# Design review: a minibinder for a Comamonadaceae cysteine hydrolase family protein

The target, a cysteine hydrolase family protein from Comamonadaceae (possibly one domain of it): MPHSAEVLLLVDVINPLQFPNAGPLLQEAVRAARRIVRLKARLREKGVATIYANDNYGTWHSEFSDILVACQGLAGERGEIARLLAPDAEDLVILKPQHSAFHSTPLLHLLGRMHARRLVIVGFAADMCVMLTATDARMSG

The starting design, a 64-residue minibinder: SLLERQKRRLRRLARRSSPPVAAALREALRYLEENDEPAAAFIFVFEIEGGRLRPEGARPVDRS

The predicted pose of the binder on its target:
Amino acid sequence: MPHSAEVLLLVDVINPLQFPNAGPLLQEAVRAARRIVRLKARLREKGVATIYANDNYGTWHSEFSDILVACQGLAGERGEIARLLAPDAEDLVILKPQHSAFHSTPLLHLLGRMHARRLVIVGFAADMCVMLTATDARMSG
Amino acid sequence: SLLERQKRRLRRLARRSSPPVAAALREALRYLEENDEPAAAFIFVFEIEGGRLRPEGARPVDRS
């Protein structure tokens, strides 16, 4: 298990972002995705590991690759975001059954094995999961 | 409006959170208020000490 004093956690960034009438927000979401890509790249250069914590959408049979391909096939901004933020070979991926990345997942154990001292959590505002993950992190500690 | 919805969500979560987490959520809220625009994404930062997570801060990602 690679050691990483700082870890980037991307919560539900591979998701359909189905917002009715959310055109202006989707444009901002693409801009945010590009900033996340740049952040990830800068942190990668410093040896910071990236973990994706992504909803399994209520199924235990889905592989992450199925979810990724489905999202990448979406029209417009939604597909572009999934293409921009697709994990690379070095990234770690956890499927989560609930809103918080900490609930019913090995995330805390994984962070311990990595000797993590700092956690940067990023996710889209339309999906409450990033905020709930942040609140649950306090409770888990 | 979407901006007002996001502000209400952050306020609600802050009220139900421990003081350190609430402070981080209010920092994100302050950024929304200063920018007067909804955010597409957020960043939350934690220090990990002795297996515990301590919040450092929060902000929207979609600011240049």
């Amino acid at each position: 298990m690679p050691h990483s004093a700082e870890v980037l956690l991307l919560v539900d960034v591979i998701n359909p972002l189905q917002f009715p009438n959310a055109g202006p927000l989707l444009q901002e979401a693409v801009r945010a995705a590009r900033r996340i890509v740049r952040l990830k790249a800068r942190l990668r250069e410093k040896g910071v590991a990236t973990i994706y914590a992504n909803d399994n959408y209520g199924t235990w049979h889905s592989e992450f690759s199925d979810i990724l391909v489905a999202c990448q096939g979406l029209a417009g901004e939604r597909g572009e975001i999934a293409r921009l933020l697709a994990p690379d070979a070095e990234d770690l991926v956890i499927l989560k059954p609930q809103h918080s990345a900490f609930h019913s997942t090995p995330l805390l154990h994984l962070l311990g094995r990595m000797h993590a001292r700092r956690l940067v959590i990023v996710g889209f505002a339309a999906d409450m999961c990033v905020m709930l993950t942040a609140t649950d992190a306090r409770m888990s500690g | 409006s979407l901006l007002e919805r996001q502000k209400r969500r952050l306020r609600r979560l802050a009220r139900r959170s421990s003081p350190p987490v609430a402070a981080a959520l209010r920092e994100a809220l302050r950024y929304l208020e200063e920018n007067d625009e909804p955010a597409a994404a957020f960043i939350f930062v934690f220090e990990i000490e002795g297996g515990r997570l301590r919040p450092e801060g929060a902000r929207p990602v979609d600011r240049s």

The site centres on a target strand, R118 to F124. The binder's first strand pairs with it through backbone hydrogen bonds from F42, F44, F46 and I48. On one side, binder side chains meet the target helix carrying M128, M131, A134 and R138; on the other, the binder's tail reaches target R35. All structures and outcomes here are computed predictions, not measurements.

Mutant 1. R52Y + L53K + D62R alters the binder's second strand and tail. R52 hydrogen-bonds to the backbone of target G141, L53 rests on target F102 and A137, and D62 grazes target R35. On this prediction, the substitutions would make binding much weaker than in the starting design. No reliable pose emerges. A lysine charge in a nonpolar pocket is a plausible cause, though it is not tested alone.

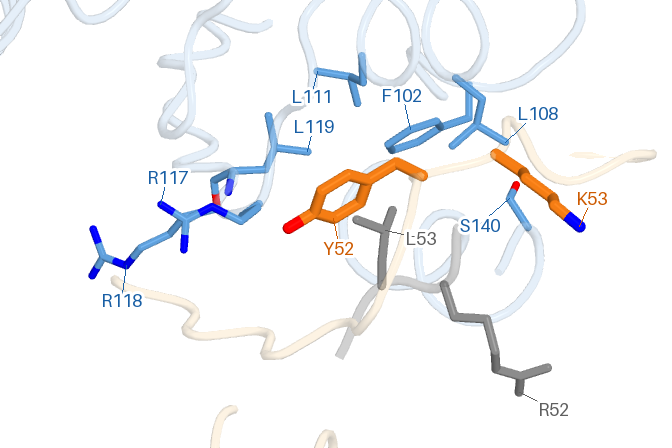
R52Y + L53K laid onto the earlier pose near target F102, L119 and S140, with old side chains gray, new ones orange and target residues blue. Throughout, dashed lines are the polar contacts of just the one model drawn; the text counts only contacts that most of the models share.

Mutant 2. In Q6S + R63D + S64V, Q6 lies at the edge of target A125, R63 bonds through its backbone to target R35, and S64 has no steady partner. The predicted affinity declines sharply. V64 reaches target L39 and S6 brushes target M128, but D63 leaves the interface. Losing that tail anchor may contribute.

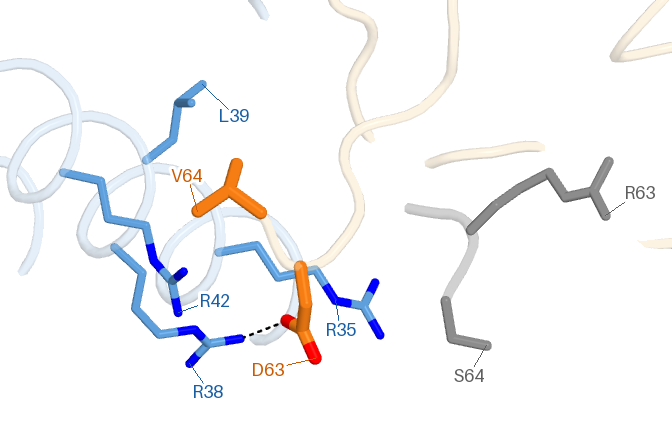
S64V + R63D near target R35, L39 and R42, with the old binder laid onto the new pose.

Mutant 3. E47R + R52E + D62S changes charges at the rim: E47 skims target R117 and R118, R52 holds target G141, and D62 skims target R35. Built from the starting design, the mutant is predicted to be neither stronger nor weaker, and is set aside. E52 gives up the hydrogen bond, while the other light contacts persist. That bond appears dispensable.

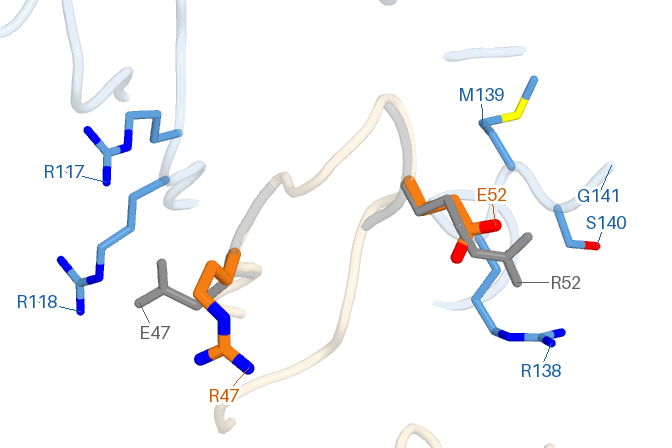
R52E + E47R beside target R117, R118 and G141.

Mutant 4. L32V + F46Y + L53M replaces L32, which lies off the interface; F46, which packs against target I121, A134 and A137; and L53, on target F102 and A137. The predicted affinity exceeds that of the starting design, making this the best design so far. Y46 adds a hydrogen bond to the backbone of target A134, and M53 also reaches target L119. Methionine's longer, flexible chain may fill the pocket better, but the credit cannot be divided.

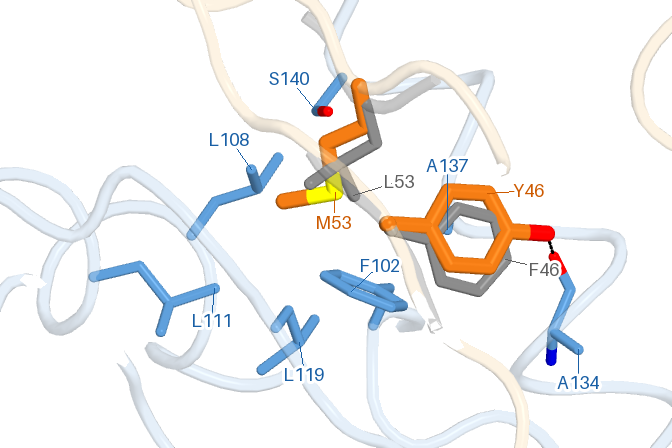
F46Y + L53M among target F102, L119, A134 and A137.

Mutant 5. F44V + M53T + D62Y removes the F44 ring from target V130, M131 and A134, M53 from its pocket, and D62 from beside target R35. The binder is predicted to stick far worse than mutant 4, with no dependable pose. Short, branched valine and threonine probably leave both nonpolar sites underfilled.

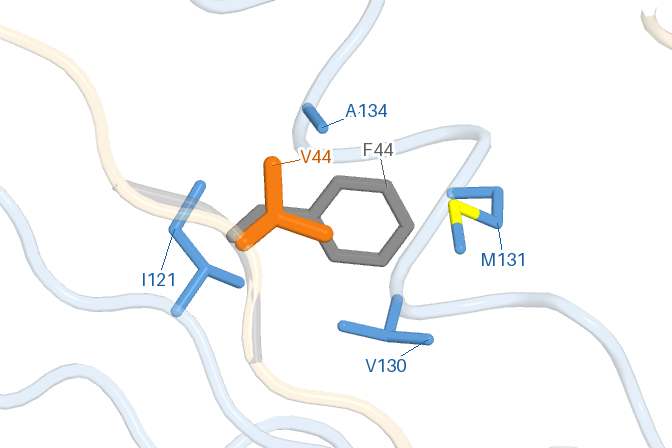
F44V with target I121, V130, M131 and A134.

Mutant 6. F42W + Y46R + R63M changes F42, on target A125 and M131; Y46, on target I121, A134 and A137; and R63, now only close to target R35. On this prediction, binding would be much weaker. W42 keeps the old contacts and M63 leans on target R35. R46 retains the hydrogen bonds but loses the ring's packing, suggesting that polar bonds cannot replace nonpolar surface here.

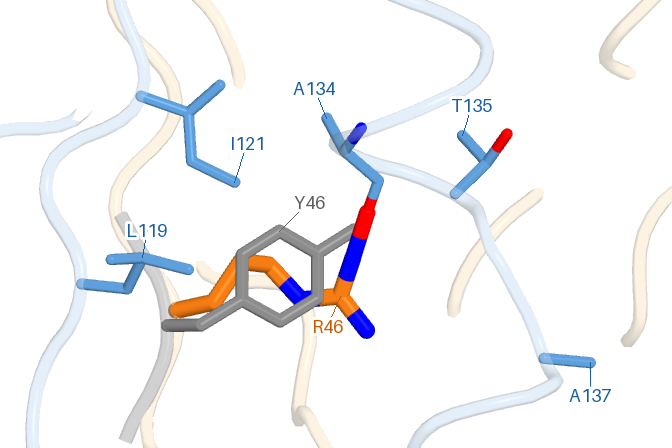
Y46R with target L119, I121, A134 and A137.

Mutant 7. L2P + R5A + S18G edits the first helix and following loop. L2 sits on target P24 and L25, R5 is near target N21, and S18 hydrogen-bonds to target R138. The predicted affinity holds steady, and mutant 4 stays. None of the new residues keeps a steady contact, so these outlying interactions seem to add little.

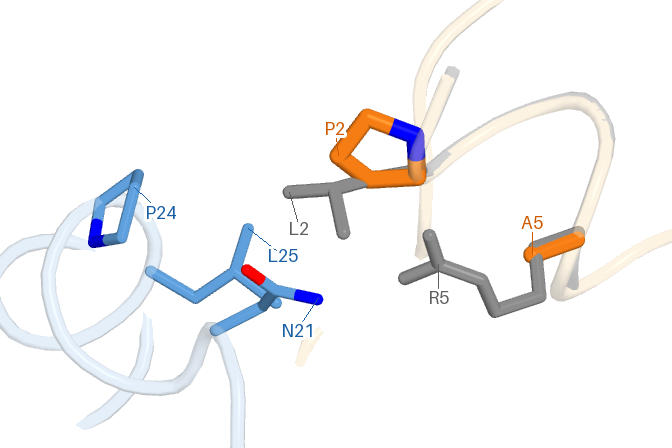
L2P + R5A near target N21, P24 and L25.

Mutant 8. I43V + Y46F + S64V trims I43, which lies on target V122, removes the Y46 hydroxyl beside target A134, and replaces S64, near target R35. Built from mutant 4, it is the stronger predicted binder and becomes the best design so far. V43 keeps its contact, F46 extends its packing to target R138, and binder V45 gains target V120. V64 brushes target L39 and R42. The hydroxyl is apparently unnecessary, and the strand may seat more closely. S64V also appeared in mutant 2, so it is no guarantee of a gain.

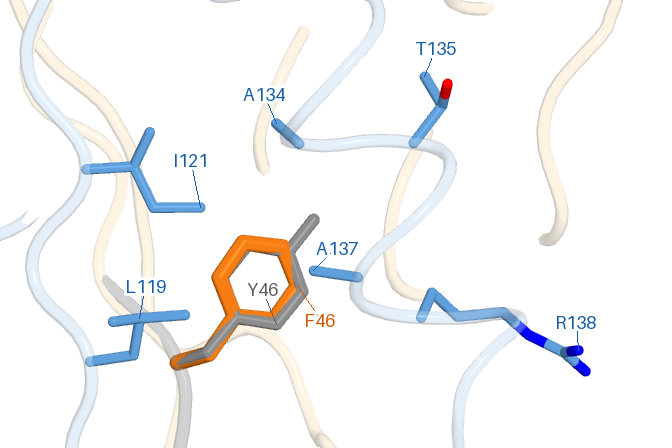
Y46F among target I121, A134, A137 and R138.

Mutant 9. R52K + E56L + D62E changes R52, against target G141; E56, salt-bridged to target R118; and D62, against target R35. The predicted affinity about equals that of mutant 8, which stays. K52 and E62 preserve both charge and contact. L56 loses the salt bridge, which therefore seems optional, perhaps because water competes for it.

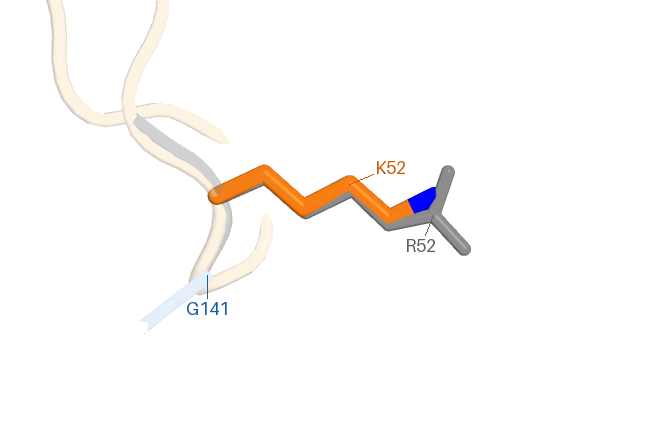
R52K beside target G141.

Mutant 10. S18G + V43I + D62R acts on the S18 hydrogen bond to target R138, V43 on target V122, and D62 on target R35. The binder is predicted to stick far worse than the best design so far. G18 loses its bond, I43 still meets target V122, and R62 bonds to target R35 through its backbone. The contacts do not explain so large a drop. Since mutant 7 tolerated S18G, the likelier causes are extra bulk at 43 or a positive charge beside a target arginine.

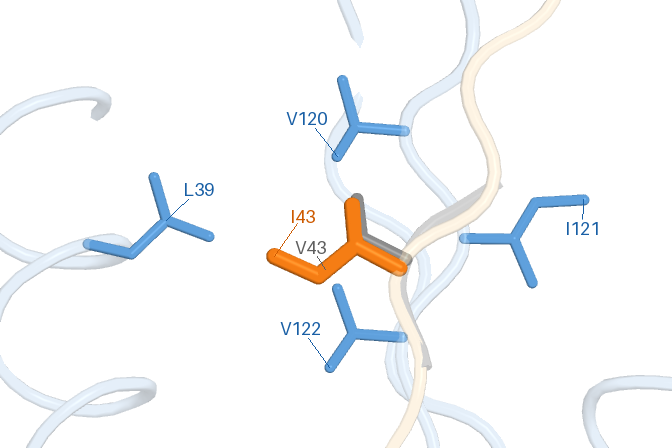
V43I with target L39, V120 and V122.

Mutant 11. L13M + V21S + E56A replaces L13, on target M131 and T135; V21, on target T135 and R138; and the E56 salt bridge. On this prediction, binding would be weaker. M13 shifts to target M128, M131 and L132, and A56 only grazes target R118. S21 hydrogen-bonds to the backbone of target T135 but no longer packs against target R138. Poorer nonpolar cover of the target helix may be the cost.

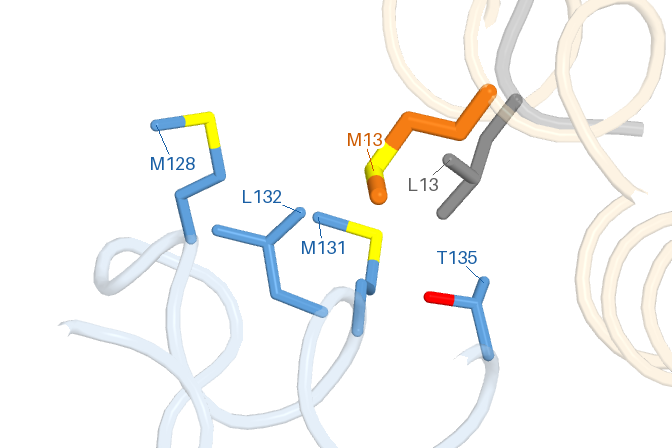
L13M among target M128, M131, L132 and T135.

Mutant 12. F42W + V43I + M53L changes F42, on target A125 and M131; V43, on target V122; and M53, on target F102, L119 and A137. The predicted affinity falls steeply. The only contact lost is between position 53 and target L119. F42W and V43I each featured in an earlier large drop, so crowding along the strand may also matter.

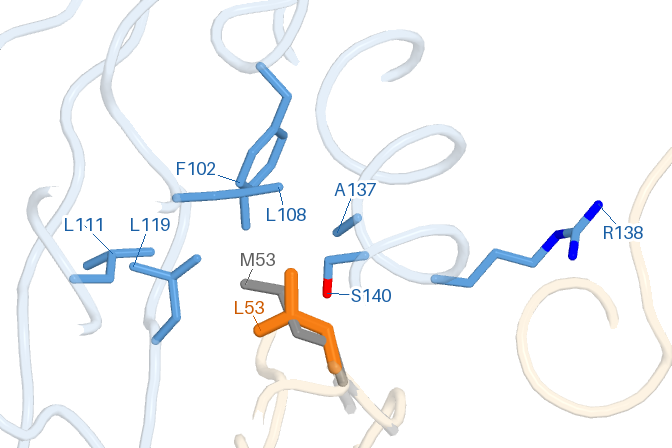
M53L in the pocket of target F102, L119 and A137.

Mutant 13. A41V + F44L + V45A reworks the first strand, where A41 meets target F124, F44 meets target V130, M131 and A134, and V45 meets target R118 and V120. Made from mutant 8, it is by far the weaker predicted binder, and the complex has no well-defined pose. Smaller side chains at 44 and 45 probably loosen both faces of the strand, while valine may crowd position 41.

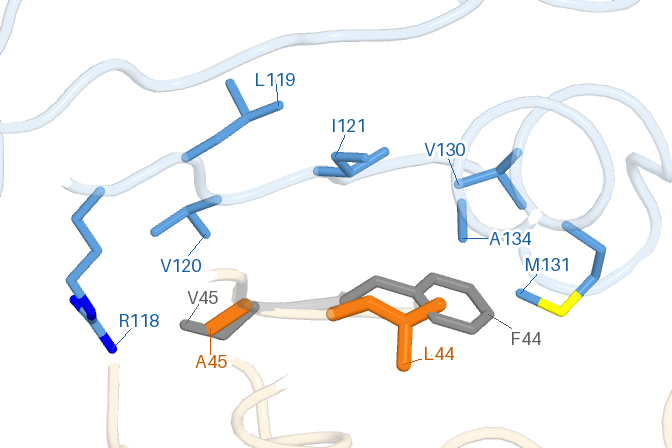
F44L + V45A with target R118, V120, V130, M131 and A134.

Mutant 14. L10Y + E56A + V61Q replaces L10, on target M131; E56, paired with target R118; and V61, on target A32 and R35. The predicted affinity trails far behind the best design so far. Y10 trades its packing for a hydrogen bond to the backbone of target A125, and A56 loses contact. Q61 moves to target R42, L43 and K46, and binder D62 leaves target R35. New polar contacts seem not to repay the lost nonpolar ones.

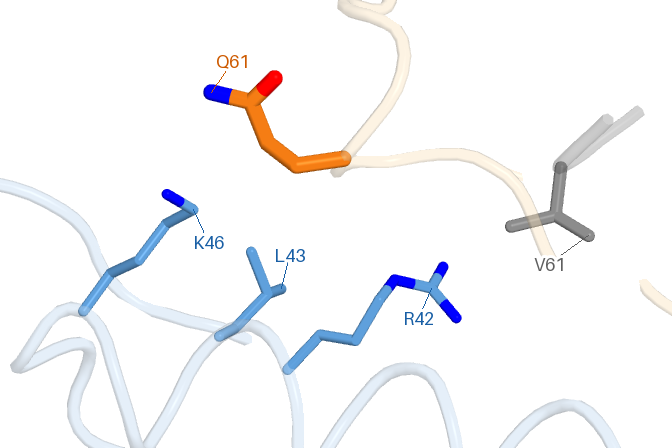
V61Q near target R42, L43 and K46, with the old binder laid onto the new pose.

Mutant 15. V21G + F44I + D62R takes V21 off target T135 and R138, changes F44 in the middle of the strand, and reverses the charge next to target R35. The binder is predicted to stick worse than mutant 8. G21 and R62 make only glancing contacts. I44 keeps the strand pairing and target V130 and A134, but misses target M131. As with valine and leucine, an aliphatic chain seems to cover less than the ring does.

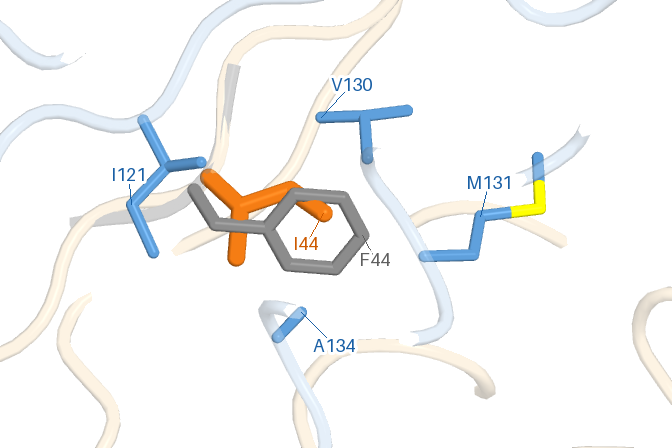
F44I with target I121, V130, M131 and A134.

Mutant 16. R9H + A40G + F42L changes R9, on target M128; A40, on target E28; and F42, on target A125 and M131. On this prediction, binding would be much weaker. H9 keeps its contact and L42 even adds target V130, but G40 loses its packing and binder A41 leaves target F124. Glycine's flexibility and the missing ring may together unsettle the start of the strand.

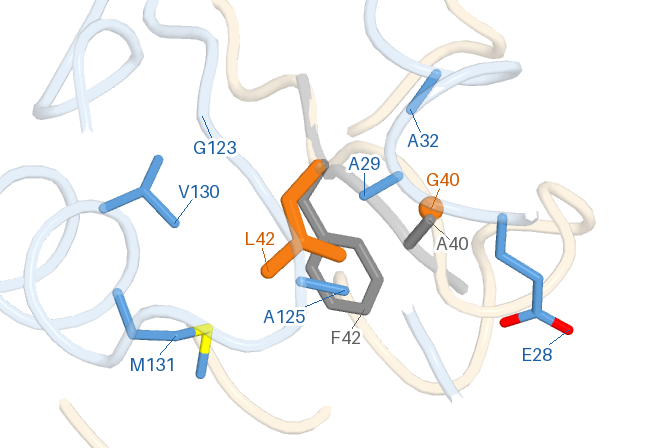
F42L + A40G near target E28, A125, V130 and M131.

Mutant 17. V21T + R52S + M53Y replaces V21, on target T135 and R138; R52, on target G141; and M53, in its pocket. The predicted affinity declines. T21 loses target R138, and S52 makes only faint contacts. Y53 leaves target F102 and A137, packing on target L111 and L119 and bonding to the backbone of target A116. The rigid ring may not fit where methionine does.

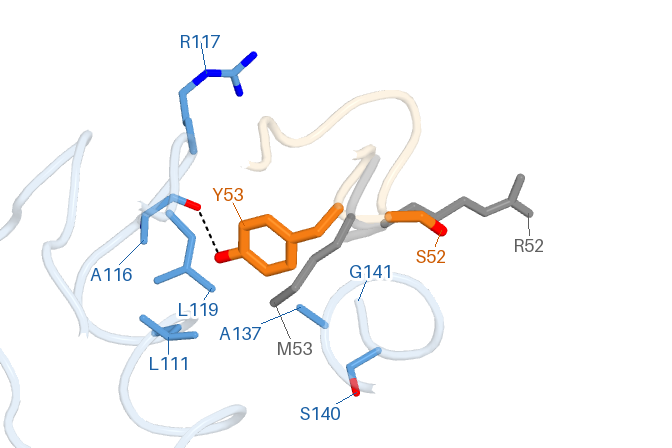
M53Y + R52S near target L111, A116, L119 and G141.

Mutant 18. L13A + A40F + V64D shrinks L13, on target M131 and T135; enlarges A40, on target E28; and charges V64, near target L39 and R42. Built from mutant 8, it is much the weaker predicted binder. F40 gains target L25, but A13 scarcely reaches the target, D64 detaches, and binder F44 loses target M131. Thinner packing around that methionine is a likely contributor.

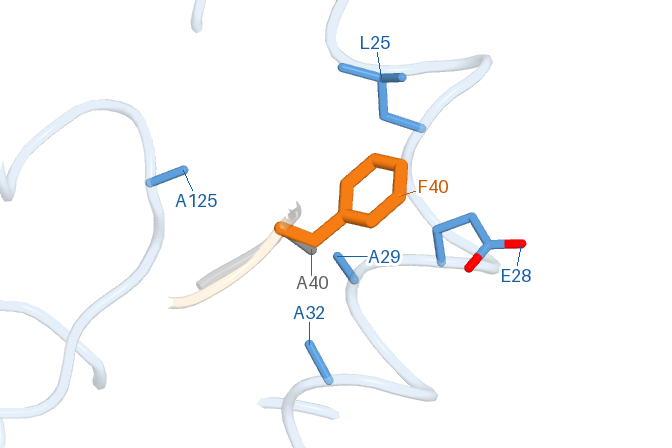
A40F with target L25, E28 and A125.

Mutant 19. S18E + A41L + R52H changes S18, bonded to target R138; A41, on target F124; and R52, on target G141. The predicted affinity falls well short of the best design so far. The pose shifts: L41 meets target A32, and binder A40 loses its backbone bond to target A125. E18 has no steady partner, while H52 hydrogen-bonds to target G141. Leucine may be too large for position 41, prying that end of the strand away.

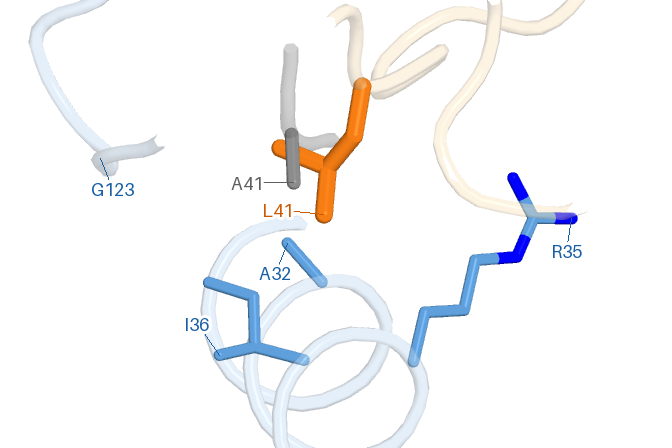
A41L near target A32, R35 and I36, with the old binder laid onto the new pose.

The best design overall is mutant 8. It carries L32V + I43V + L53M + S64V relative to the start, has a confidently modelled interface, and is predicted to bind far better.

Its sequence: SLLERQKRRLRRLARRSSPPVAAALREALRYVEENDEPAAAFVFVFEIEGGRMRPEGARPVDRV

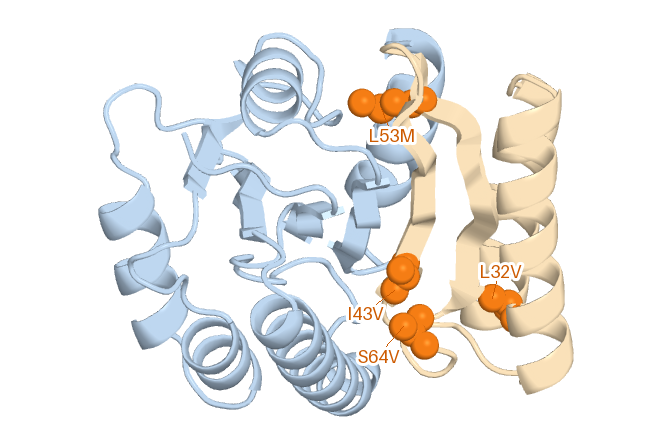
The whole final complex, with the target pale blue, the binder pale orange and side chains that differ from the start as orange spheres.

The predictions favor a binder that pairs with the target's strand and packs nonpolar side chains on both faces. Every mutant combines substitutions, so preferences at single positions are inferences. Along the binder strand, they favor phenylalanine at 42 and 44, against target M131, and an aromatic ring at 46, against target I121, A134 and A137. Alanine suits 40 and 41, and valine suits 43 and 45, over target V122 and V120. Methionine at 53 appears to fit the pocket of target F102, L119 and A137 best. Binder L10, L13 and V21 supply nonpolar cover for the target helix, and V61 holds the tail against target A32 and R35.

The predictions disfavor charge at 46 or 53, smaller side chains at 44, tryptophan at 42, added bulk at 41 or 43, polar residues or glycine at 21, and arginine at 62. Binder positions 2, 5, 18, 47, 52 and 56 each tolerate at least one substitution, so their peripheral contacts appear to matter less than a close nonpolar fit around the paired strand.